# Nanobody substitutions against a fimbrial adhesin

Target, a fimbrial adhesin from Enterobacterales: MPIQVKCEGGSFANGNLNIRLGIQQANTASFNSDYLGTTGAVDRSNLGIILKDSGGSLVAANRFYDVPGFNNNQGTWNLTAAPIANAGTNVLEGDFQASATVVAEFQ

Starting nanobody, numbered sequentially rather than by an antibody scheme: QVQLAESGGGLVQPGGSLRLSCSASGGNFNRYTLGWYRQAPGKQRELVASIFGRIKPITNYADSVKGRFTISRDNVEKRVYLEMNNLKPEDTAVYYCNASEGSDDYWGQGTQVTVSS

Backbone model:
Amino acid sequence: MPIQVKCEGGSFANGNLNIRLGIQQANTASFNSDYLGTTGAVDRSNLGIILKDSGGSLVAANRFYDVPGFNNNQGTWNLTAAPIANAGTNVLEGDFQASATVVAEFQ
Amino acid sequence: QVQLAESGGGLVQPGGSLRLSCSASGGNFNRYTLGWYRQAPGKQRELVASIFGRIKPITNYADSVKGRFTISRDNVEKRVYLEMNNLKPEDTAVYYCNASEGSDDYWGQGTQVTVSS
Repeated sequence: MPIQVKCEGGSFANGNLNIRLGIQQANTASFNSDYLGTTGAVDRSNLGIILKDSGGSLVAANRFYDVPGFNNNQGTWNLTAAPIANAGTNVLEGDFQASATVVAEFQ
Repeated sequence: QVQLAESGGGLVQPGGSLRLSCSASGGNFNRYTLGWYRQAPGKQRELVASIFGRIKPITNYADSVKGRFTISRDNVEKRVYLEMNNLKPEDTAVYYCNASEGSDDYWGQGTQVTVSS
């Protein structure tokens, strides 16, 4: 899941712009707040979404990260998303969804 | 590197209230996600509350403290607070202030909270 950032115009031209991105979600997984929470028609309290960067490292919800290789006011943050169960629980069959907001911070 | 120092812990009776404070020095306070974690003997450290973002911050709370605890931050004084109301014996733990960005976590030394009759 690529997240592309491109900063154009204005006071950003020729600057040493540092940008950081975060995945914002109010209702993170109750069993681990690093994971995104999920919703569905059945109980989803034991199902989260783990995000990882291109190096396989955890990307925690609600935390800012530097964008790897950010240069010339642009960069790409490549994330993978996968479902993850609360250990030792039985996750019910059925559809699920998760949504979160990409937020940016400039320095 | 940021240095964090907690205060406000102590002994309190069930139903009581405490206000924890954490001061930050060094680092760039405005870049951090701020949070409170706790660890009871024999248990893993768990998130109690966090506050993310500067302009439209969002908070996240453990289910066990929702409605009783409130996290807030003071960006001018570089402090983070935890208002704890209606305390229960289950809230007994060492409470740690946390500042985080990227893969980095910075921790205070902790402050003991004991809820006992």

All structures and binding outcomes here were predicted by a model, not measured.

## Gly102Asp, Ser103Phe and Asp105Leu

The predicted effect of Gly102Asp, Ser103Phe and Asp105Leu on binding, judged against the starting design, was a large reduction. No reliable pose emerged. In CDR3, Gly102 had hydrogen-bonded through its backbone to target Arg63 and Phe64, while Ser103 only grazed the target. Asp105 had formed a salt bridge with target Arg63, which leucine cannot do.

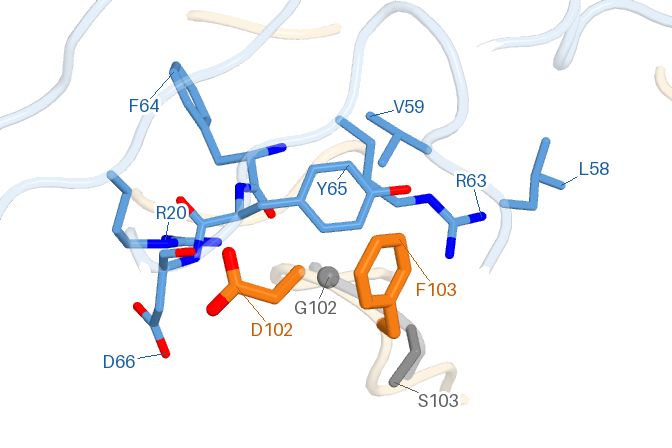
Ser103Phe and Gly102Asp overlaid on the earlier pose near target Arg63, Phe64 and Tyr65, with old side chains gray, new ones orange and target residues blue. The close-ups each come from a single predicted structure, whose polar contacts are dashed; the discussion ignores those that don't recur across predictions.

## Phe52Tyr and Gly102Trp

Phe52Tyr with Gly102Trp appeared highly detrimental to predicted binding, and the model could not place the candidate confidently. Phe52, in CDR2, had rested against target Gln24, Asn62, Arg63, Phe64 and Val103. An added hydroxyl might not have fitted there, or tryptophan might have obstructed the close backbone approach at 102.

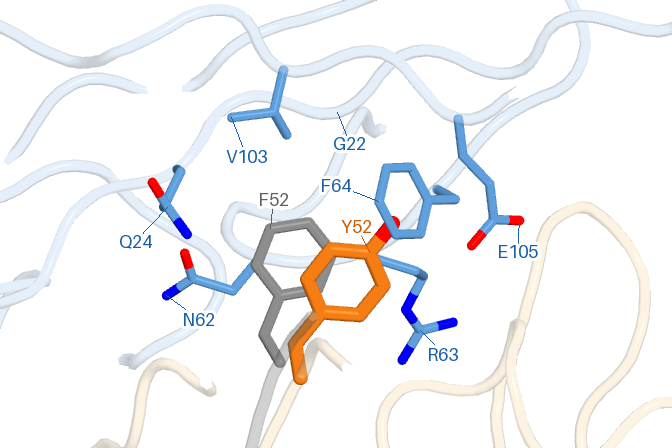
Phe52Tyr overlaid on the earlier pose, with target Gln24, Phe64 and Val103.

## Phe52Trp and Glu101Val

Per the model, Phe52Trp with Glu101Val probably impaired recognition of the target severely. The pose became uncertain. Tryptophan enlarged an already well-surrounded side chain, and valine removed the charge behind the CDR3 salt bridge from Glu101 to target Arg20.

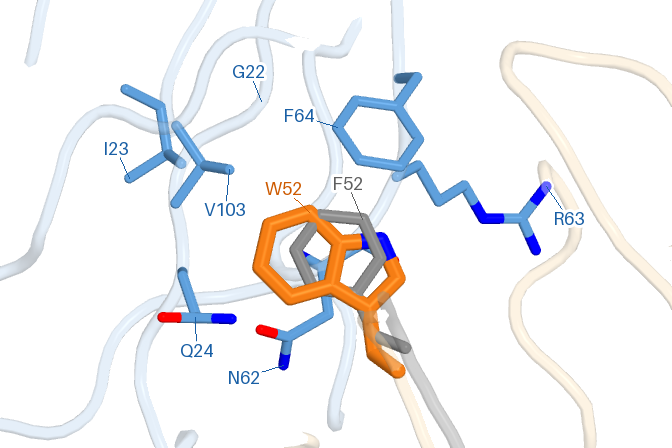
Phe52Trp with target Gln24, Phe64 and Val103.

## Phe52Glu and Gly102Val

Phe52Glu and Gly102Val yielded a candidate predicted to grip far less firmly than the incumbent, with no dependable pose. Burying a carboxylate beside target Phe64 and Val103 would be costly, and branched valine restricts the backbone much more than glycine does.

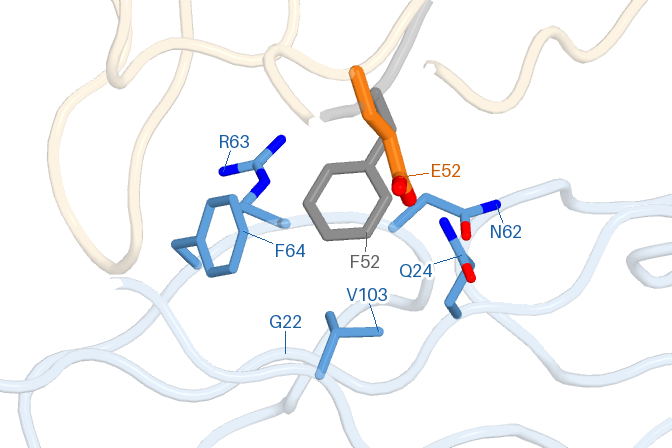
Phe52Glu overlaid on the earlier pose, with target Arg63, Phe64 and Val103.

## Arg54Lys and Ile58Arg

The computed effect of Arg54Lys and Ile58Arg, both in CDR2, was a steep drop in binding. The model found no convincing placement. Arg54 had only brushed target Glu105, and lysine kept its charge. Suspicion therefore leaned toward position 58, where a long, charged side chain replaced an isoleucine lying against target Gln24 and Gln25.

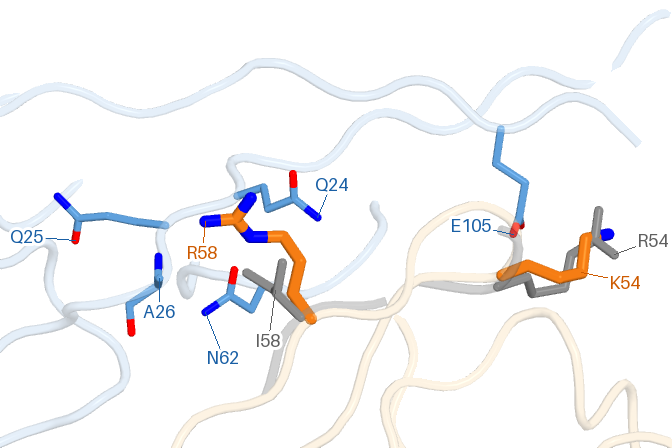
Ile58Arg and Arg54Lys overlaid on the earlier pose, with target Gln24, Gln25 and Glu105.

## Arg31Gly and Phe52Tyr

Arg31Gly with Phe52Tyr appeared very harmful to modelled binding and left the pose unresolved. Arg31, in CDR1, had packed against target Arg20 and Gln107 and made a backbone hydrogen bond to that arginine. Glycine offered no side chain for packing, although the recurring Tyr52 could equally have been responsible.

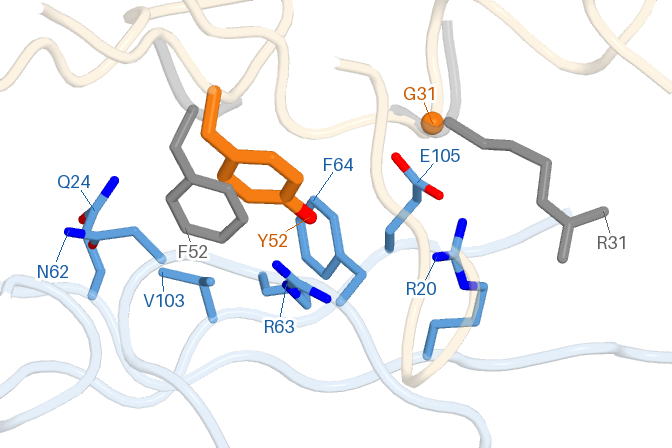
Phe52Tyr and Arg31Gly overlaid on the earlier pose, with target Arg20, Phe64 and Val103.

## Arg31Glu, Thr33Val and Asp105Glu

According to the model, Arg31Glu, Thr33Val and Asp105Glu probably weakened recognition greatly. No trustworthy pose remained to show why. Glu31 might have been expected to complement target Arg20, but valine lacked the hydroxyl with which Thr33, in CDR1, had bonded to the backbone of target Asn62. Glu105 also lengthened the binder's salt-bridge partner for target Arg63.

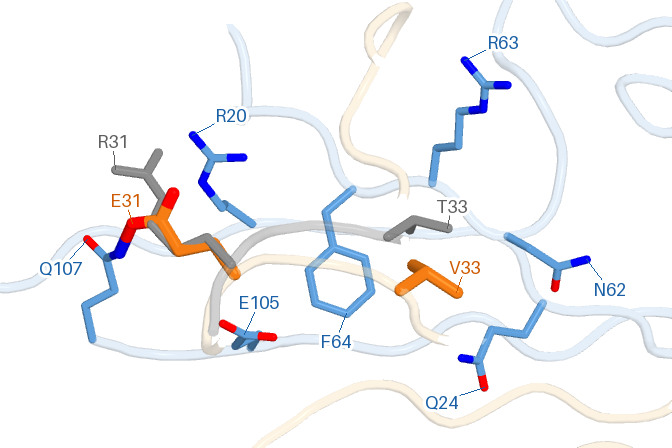
Arg31Glu and Thr33Val with target Arg20, Asn62 and Gln107.

## Thr33Ser and Ser100Glu

Thr33Ser and Ser100Glu produced a candidate expected to hold the target much more loosely than the incumbent. It could not be positioned reliably. Ser33 kept a hydroxyl, whereas Glu100 was much larger than the CDR3 serine that had sat against target Arg63. Crowding may have outweighed the attraction of opposite charges.

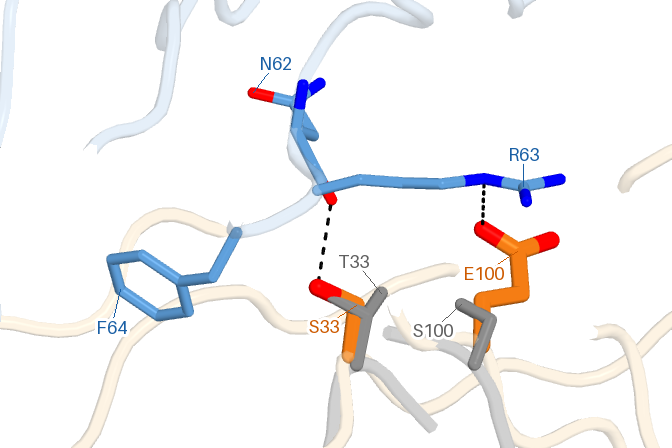
Thr33Ser and Ser100Glu with target Asn62, Arg63 and Phe64.

## Ile58Phe and Ser100Lys

The predicted effect of Ile58Phe and Ser100Lys, judged against the incumbent, was a reduction in binding. Phe58 kept the packing on target Gln24 and Gln25 and extended it to Ala26, and binder residues 54 and 55 gained hydrogen bonds around target Glu105. However, Lys100 put a positive charge beside target Arg63, a plausible reason for the net loss.

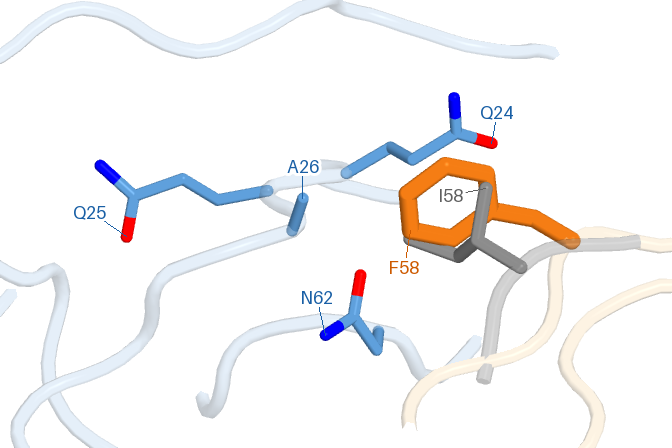
Ile58Phe with target Gln24, Gln25 and Ala26.

## Phe52Met and Ser103Pro

Phe52Met with Ser103Pro appeared beneficial to predicted binding, and this candidate became the incumbent. Met52 kept the phenylalanine's contacts and also reached target Gly22, perhaps because a flexible hydrophobic chain fitted better than a rigid ring. Pro103, like the serine, scarcely met the target but may have stiffened CDR3. Binder Thr33, Leu47 and Asn60 gained contacts, while Ile58 lost target Gln25. Neither substitution could be credited alone.

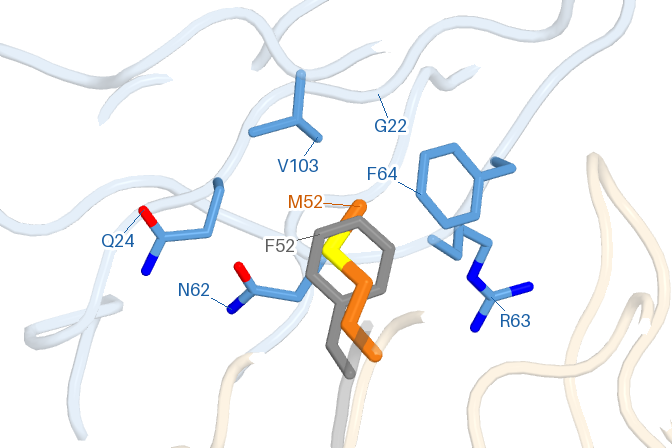
Phe52Met with target Gly22, Gln24, Phe64 and Val103.

## Met52Thr and Gly102Leu

Per the model, Met52Thr with Gly102Leu probably damaged recognition badly. No credible pose was found. Threonine was likely too short and polar to replace the methionine's packing, and leucine added bulk where the Gly102 backbone had bonded to target Arg63, Phe64 and Tyr65.

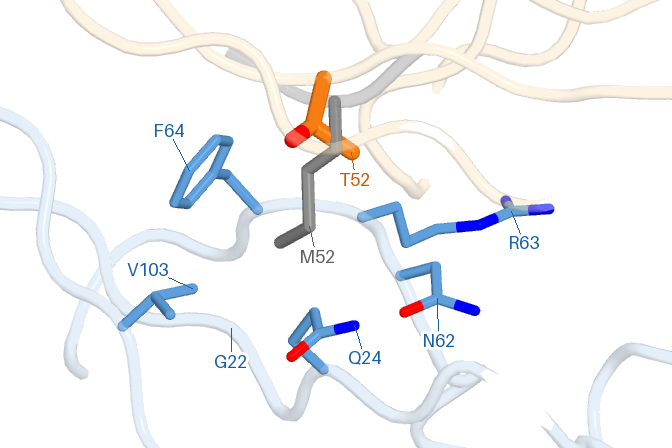
Met52Thr overlaid on the earlier pose, with target Gly22, Phe64 and Val103.

## Ser100Asn and Pro103Ser

Ser100Asn and Pro103Ser yielded a candidate with a far weaker predicted grip than the incumbent. Asn100 gained a hydrogen bond to target Arg63, but binder Thr33 lost its contacts with target Asn62 and Arg63, and binder Arg31 stopped packing on target Arg20. The larger residue at 100 may have displaced CDR1, or losing proline may have loosened CDR3.

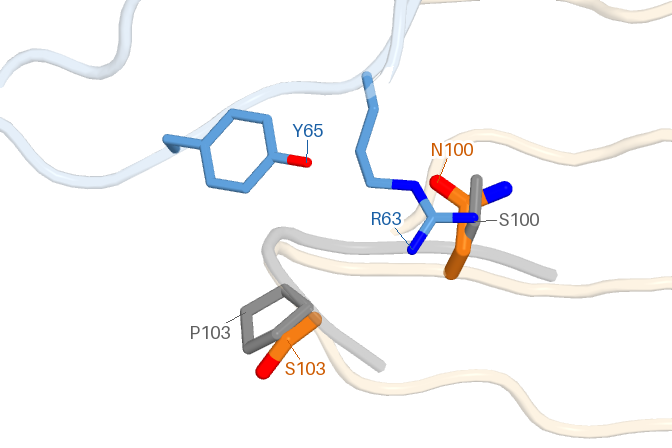
Ser100Asn and Pro103Ser with target Arg63 and Tyr65.

## Ile58Val, Ser100Asn and Asp104Ala

The modelled effect of Ile58Val, Ser100Asn and Asp104Ala was a large reduction in binding. Each position kept its contact: 58 with target Gln24, and 100 and 104, both in CDR3, with target Arg63. Binder Thr33 again lost its packing on that arginine, and Gly102 lost its bond to target Tyr65. The repetition cast suspicion on Asn100, though these modest changes did not fully explain the drop.

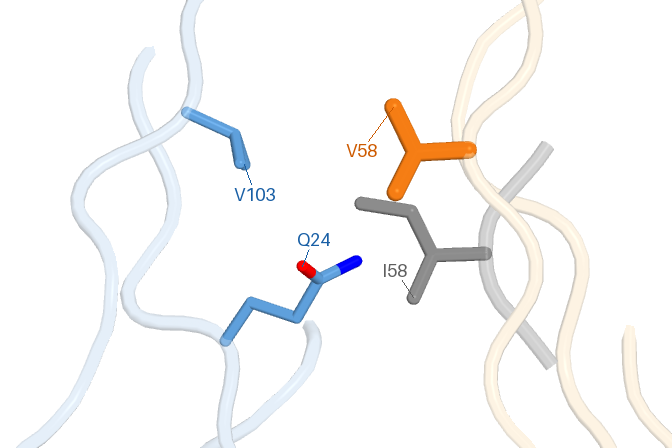
Ile58Val with target Gln24 and Val103.

## Thr33Val, Glu101Phe and Asp104Asn

Thr33Val, Glu101Phe and Asp104Asn appeared strongly detrimental to computed binding. Phe101 spread over target Arg20, Phe64, Tyr65 and Asp66, where the incumbent's glutamate had made little contact. Yet Val33 lost the hydrogen bond to target Asn62, and the backbones of Asn104 and Gly102 lost bonds to target Arg63 and Tyr65, respectively. Extra packing apparently did not make up for disturbing CDR3 and removing its charges at 101 and 104.

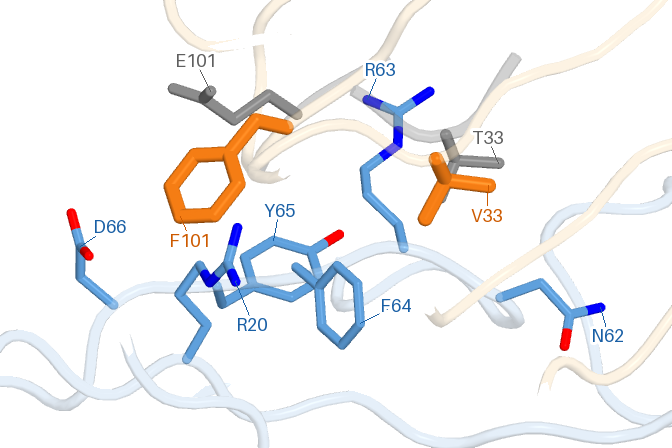
Glu101Phe and Thr33Val with target Arg20, Asn62, Phe64 and Tyr65.

## Arg31Lys, Arg54Gly and Gly102Tyr

In the model, Arg31Lys, Arg54Gly and Gly102Tyr probably impaired recognition severely, and no pose was well supported. Lysine could in principle have kept the salt bridge that Arg31 now made with target Asp66, and Arg54 had hardly engaged the target. A bulky ring at 102 was thus the likeliest cause.

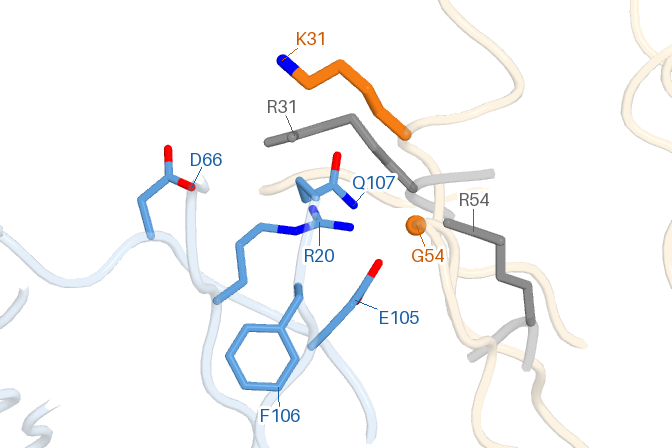
Arg31Lys and Arg54Gly with target Arg20, Asp66 and Glu105.

## Gly53Glu, Ser100Trp and Gly102Gln

Gly53Glu, Ser100Trp and Gly102Gln gave a candidate predicted to grip much less firmly than the incumbent. Its pose shifted. Glu53, in CDR2, found no stable partner, while Trp100 packed on target Arg63 and Tyr65. Gln102 reached target Tyr65 and Asp66 but gave up the glycine's backbone bonds, and CDR1 lost contacts with target Arg20, Asn62 and Asp66. The larger side chains seemed to fit only by moving the binder.

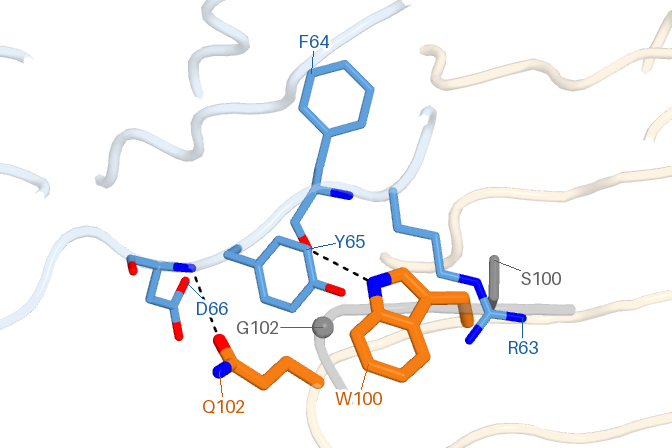
Gly102Gln and Ser100Trp with target Arg63, Phe64, Tyr65 and Asp66.

## Thr33Ala, Arg54Tyr and Ser100Ala

The predicted effect of Thr33Ala, Arg54Tyr and Ser100Ala on binding was an improvement, making this candidate the incumbent. Both alanines packed on target Arg63, and the hydrogen bond from position 33 to target Asn62 proved dispensable here. Tyr54 lay against target Glu105, which arginine had only skimmed. Binder Ser50 gained a hydrogen bond to target Gln24, and framework Leu47 traded target Ser33 for Ala26 and Asn62. Smaller side chains may have allowed a closer fit, but no substitution was isolated.

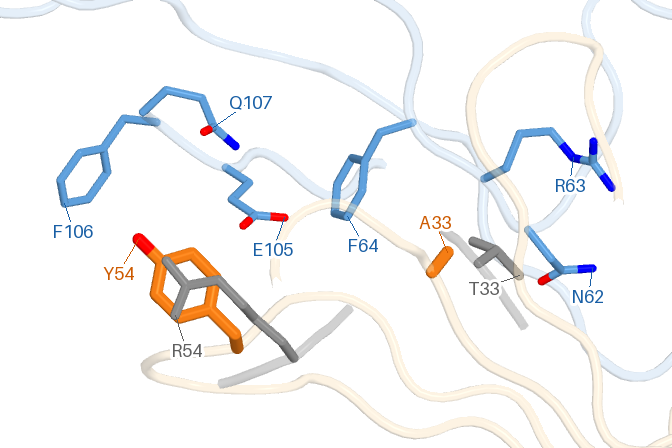
Thr33Ala and Arg54Tyr with target Asn62, Arg63 and Glu105.

## Met52Leu, Ile58Phe and Asp105Asn

Met52Leu, Ile58Phe and Asp105Asn appeared very damaging to predicted binding. Branched Leu52 retained only target Asn62 and Phe64 from the methionine's broad footprint. Phe58 still touched target Val103 but lost the backbone bond to target Gln24. Asn105 avoided a like charge at target Asp34, yet reduced the salt bridge with target Arg63 to a neutral hydrogen bond. Any of these losses could have contributed.

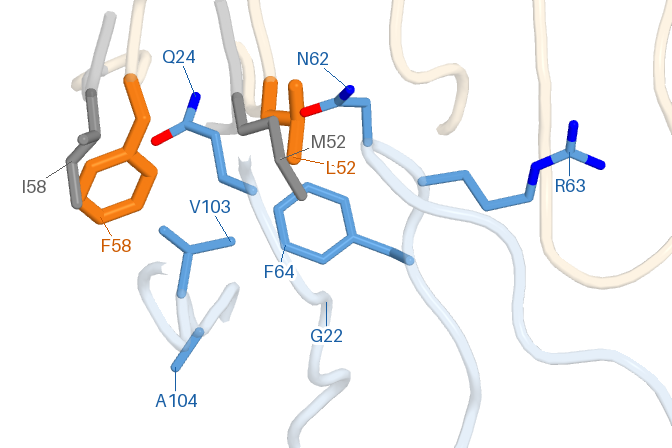
Met52Leu and Ile58Phe with target Gln24, Phe64 and Val103.

## Arg31Tyr and Ser50Thr

Per the model, Arg31Tyr with Ser50Thr probably left recognition intact, and the incumbent was retained. Tyr31 kept the backbone bond to target Arg20, removed the like charge and packed on target Gln107 instead. Thr50, in CDR2, lost the hydrogen bond to target Gln24 but added packing on Asn62. The changes may have been minor or may have cancelled.

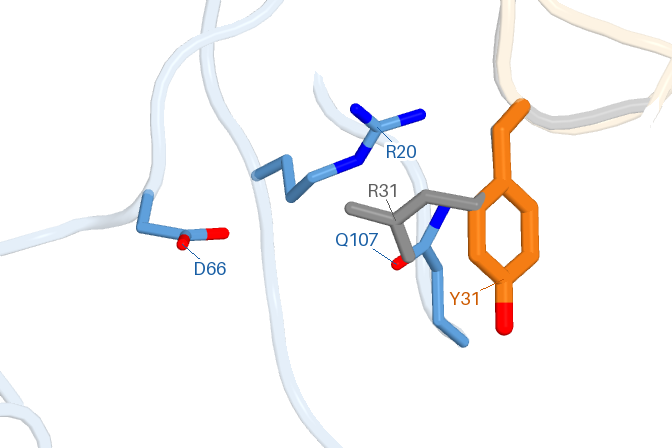
Arg31Tyr with target Arg20, Asp66 and Gln107.

## Final design

The best design carried Thr33Ala, Phe52Met, Arg54Tyr, Ser100Ala and Ser103Pro. It was predicted to bind far better than the start, with a confidently modelled interface.

Final sequence: QVQLAESGGGLVQPGGSLRLSCSASGGNFNRYALGWYRQAPGKQRELVASIMGYIKPITNYADSVKGRFTISRDNVEKRVYLEMNNLKPEDTAVYYCNAAEGPDDYWGQGTQVTVSS

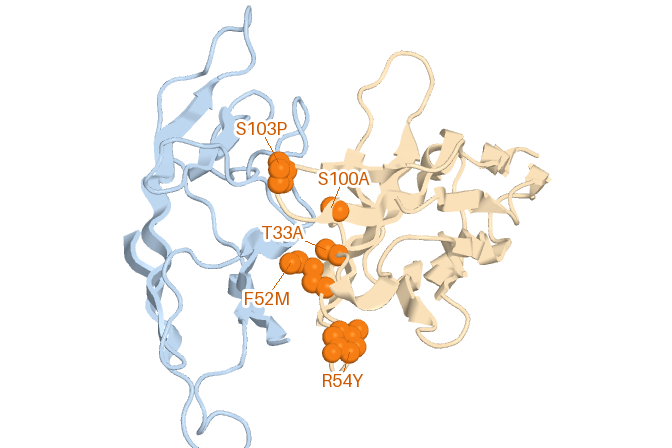
The final complex, with the target pale blue, the binder pale orange and side chains that differ from the start as orange spheres.

## What the target wants

Substitutions always came in groups, so these preferences are inferred. The predictions favored a binder fitted closely around target Arg63 and Phe64: glycine at 102 for backbone hydrogen bonding, alanines at 33 and 100, aspartate at 105 for the salt bridge, and proline at 103.

At binder position 52 they favored flexible, hydrophobic methionine spanning target Gly22, Gln24, Phe64 and Val103. Around it, they favored Tyr54 against target Glu105, Ile58 beside target Gln24 and Val103, and Glu101 opposite target Arg20. Framework Leu47, Asn60 and Asp63 added contacts with the target loop at Ala26 and Asn27. Position 31 bonded through its backbone and accepted arginine or tyrosine.

The predictions argued against any side chain at 102, anything larger than serine at 100, replacing Asp105, and polar, branched or oversized residues at 52. Added contacts were not favored when they came at the expense of the CDR3 backbone bonds.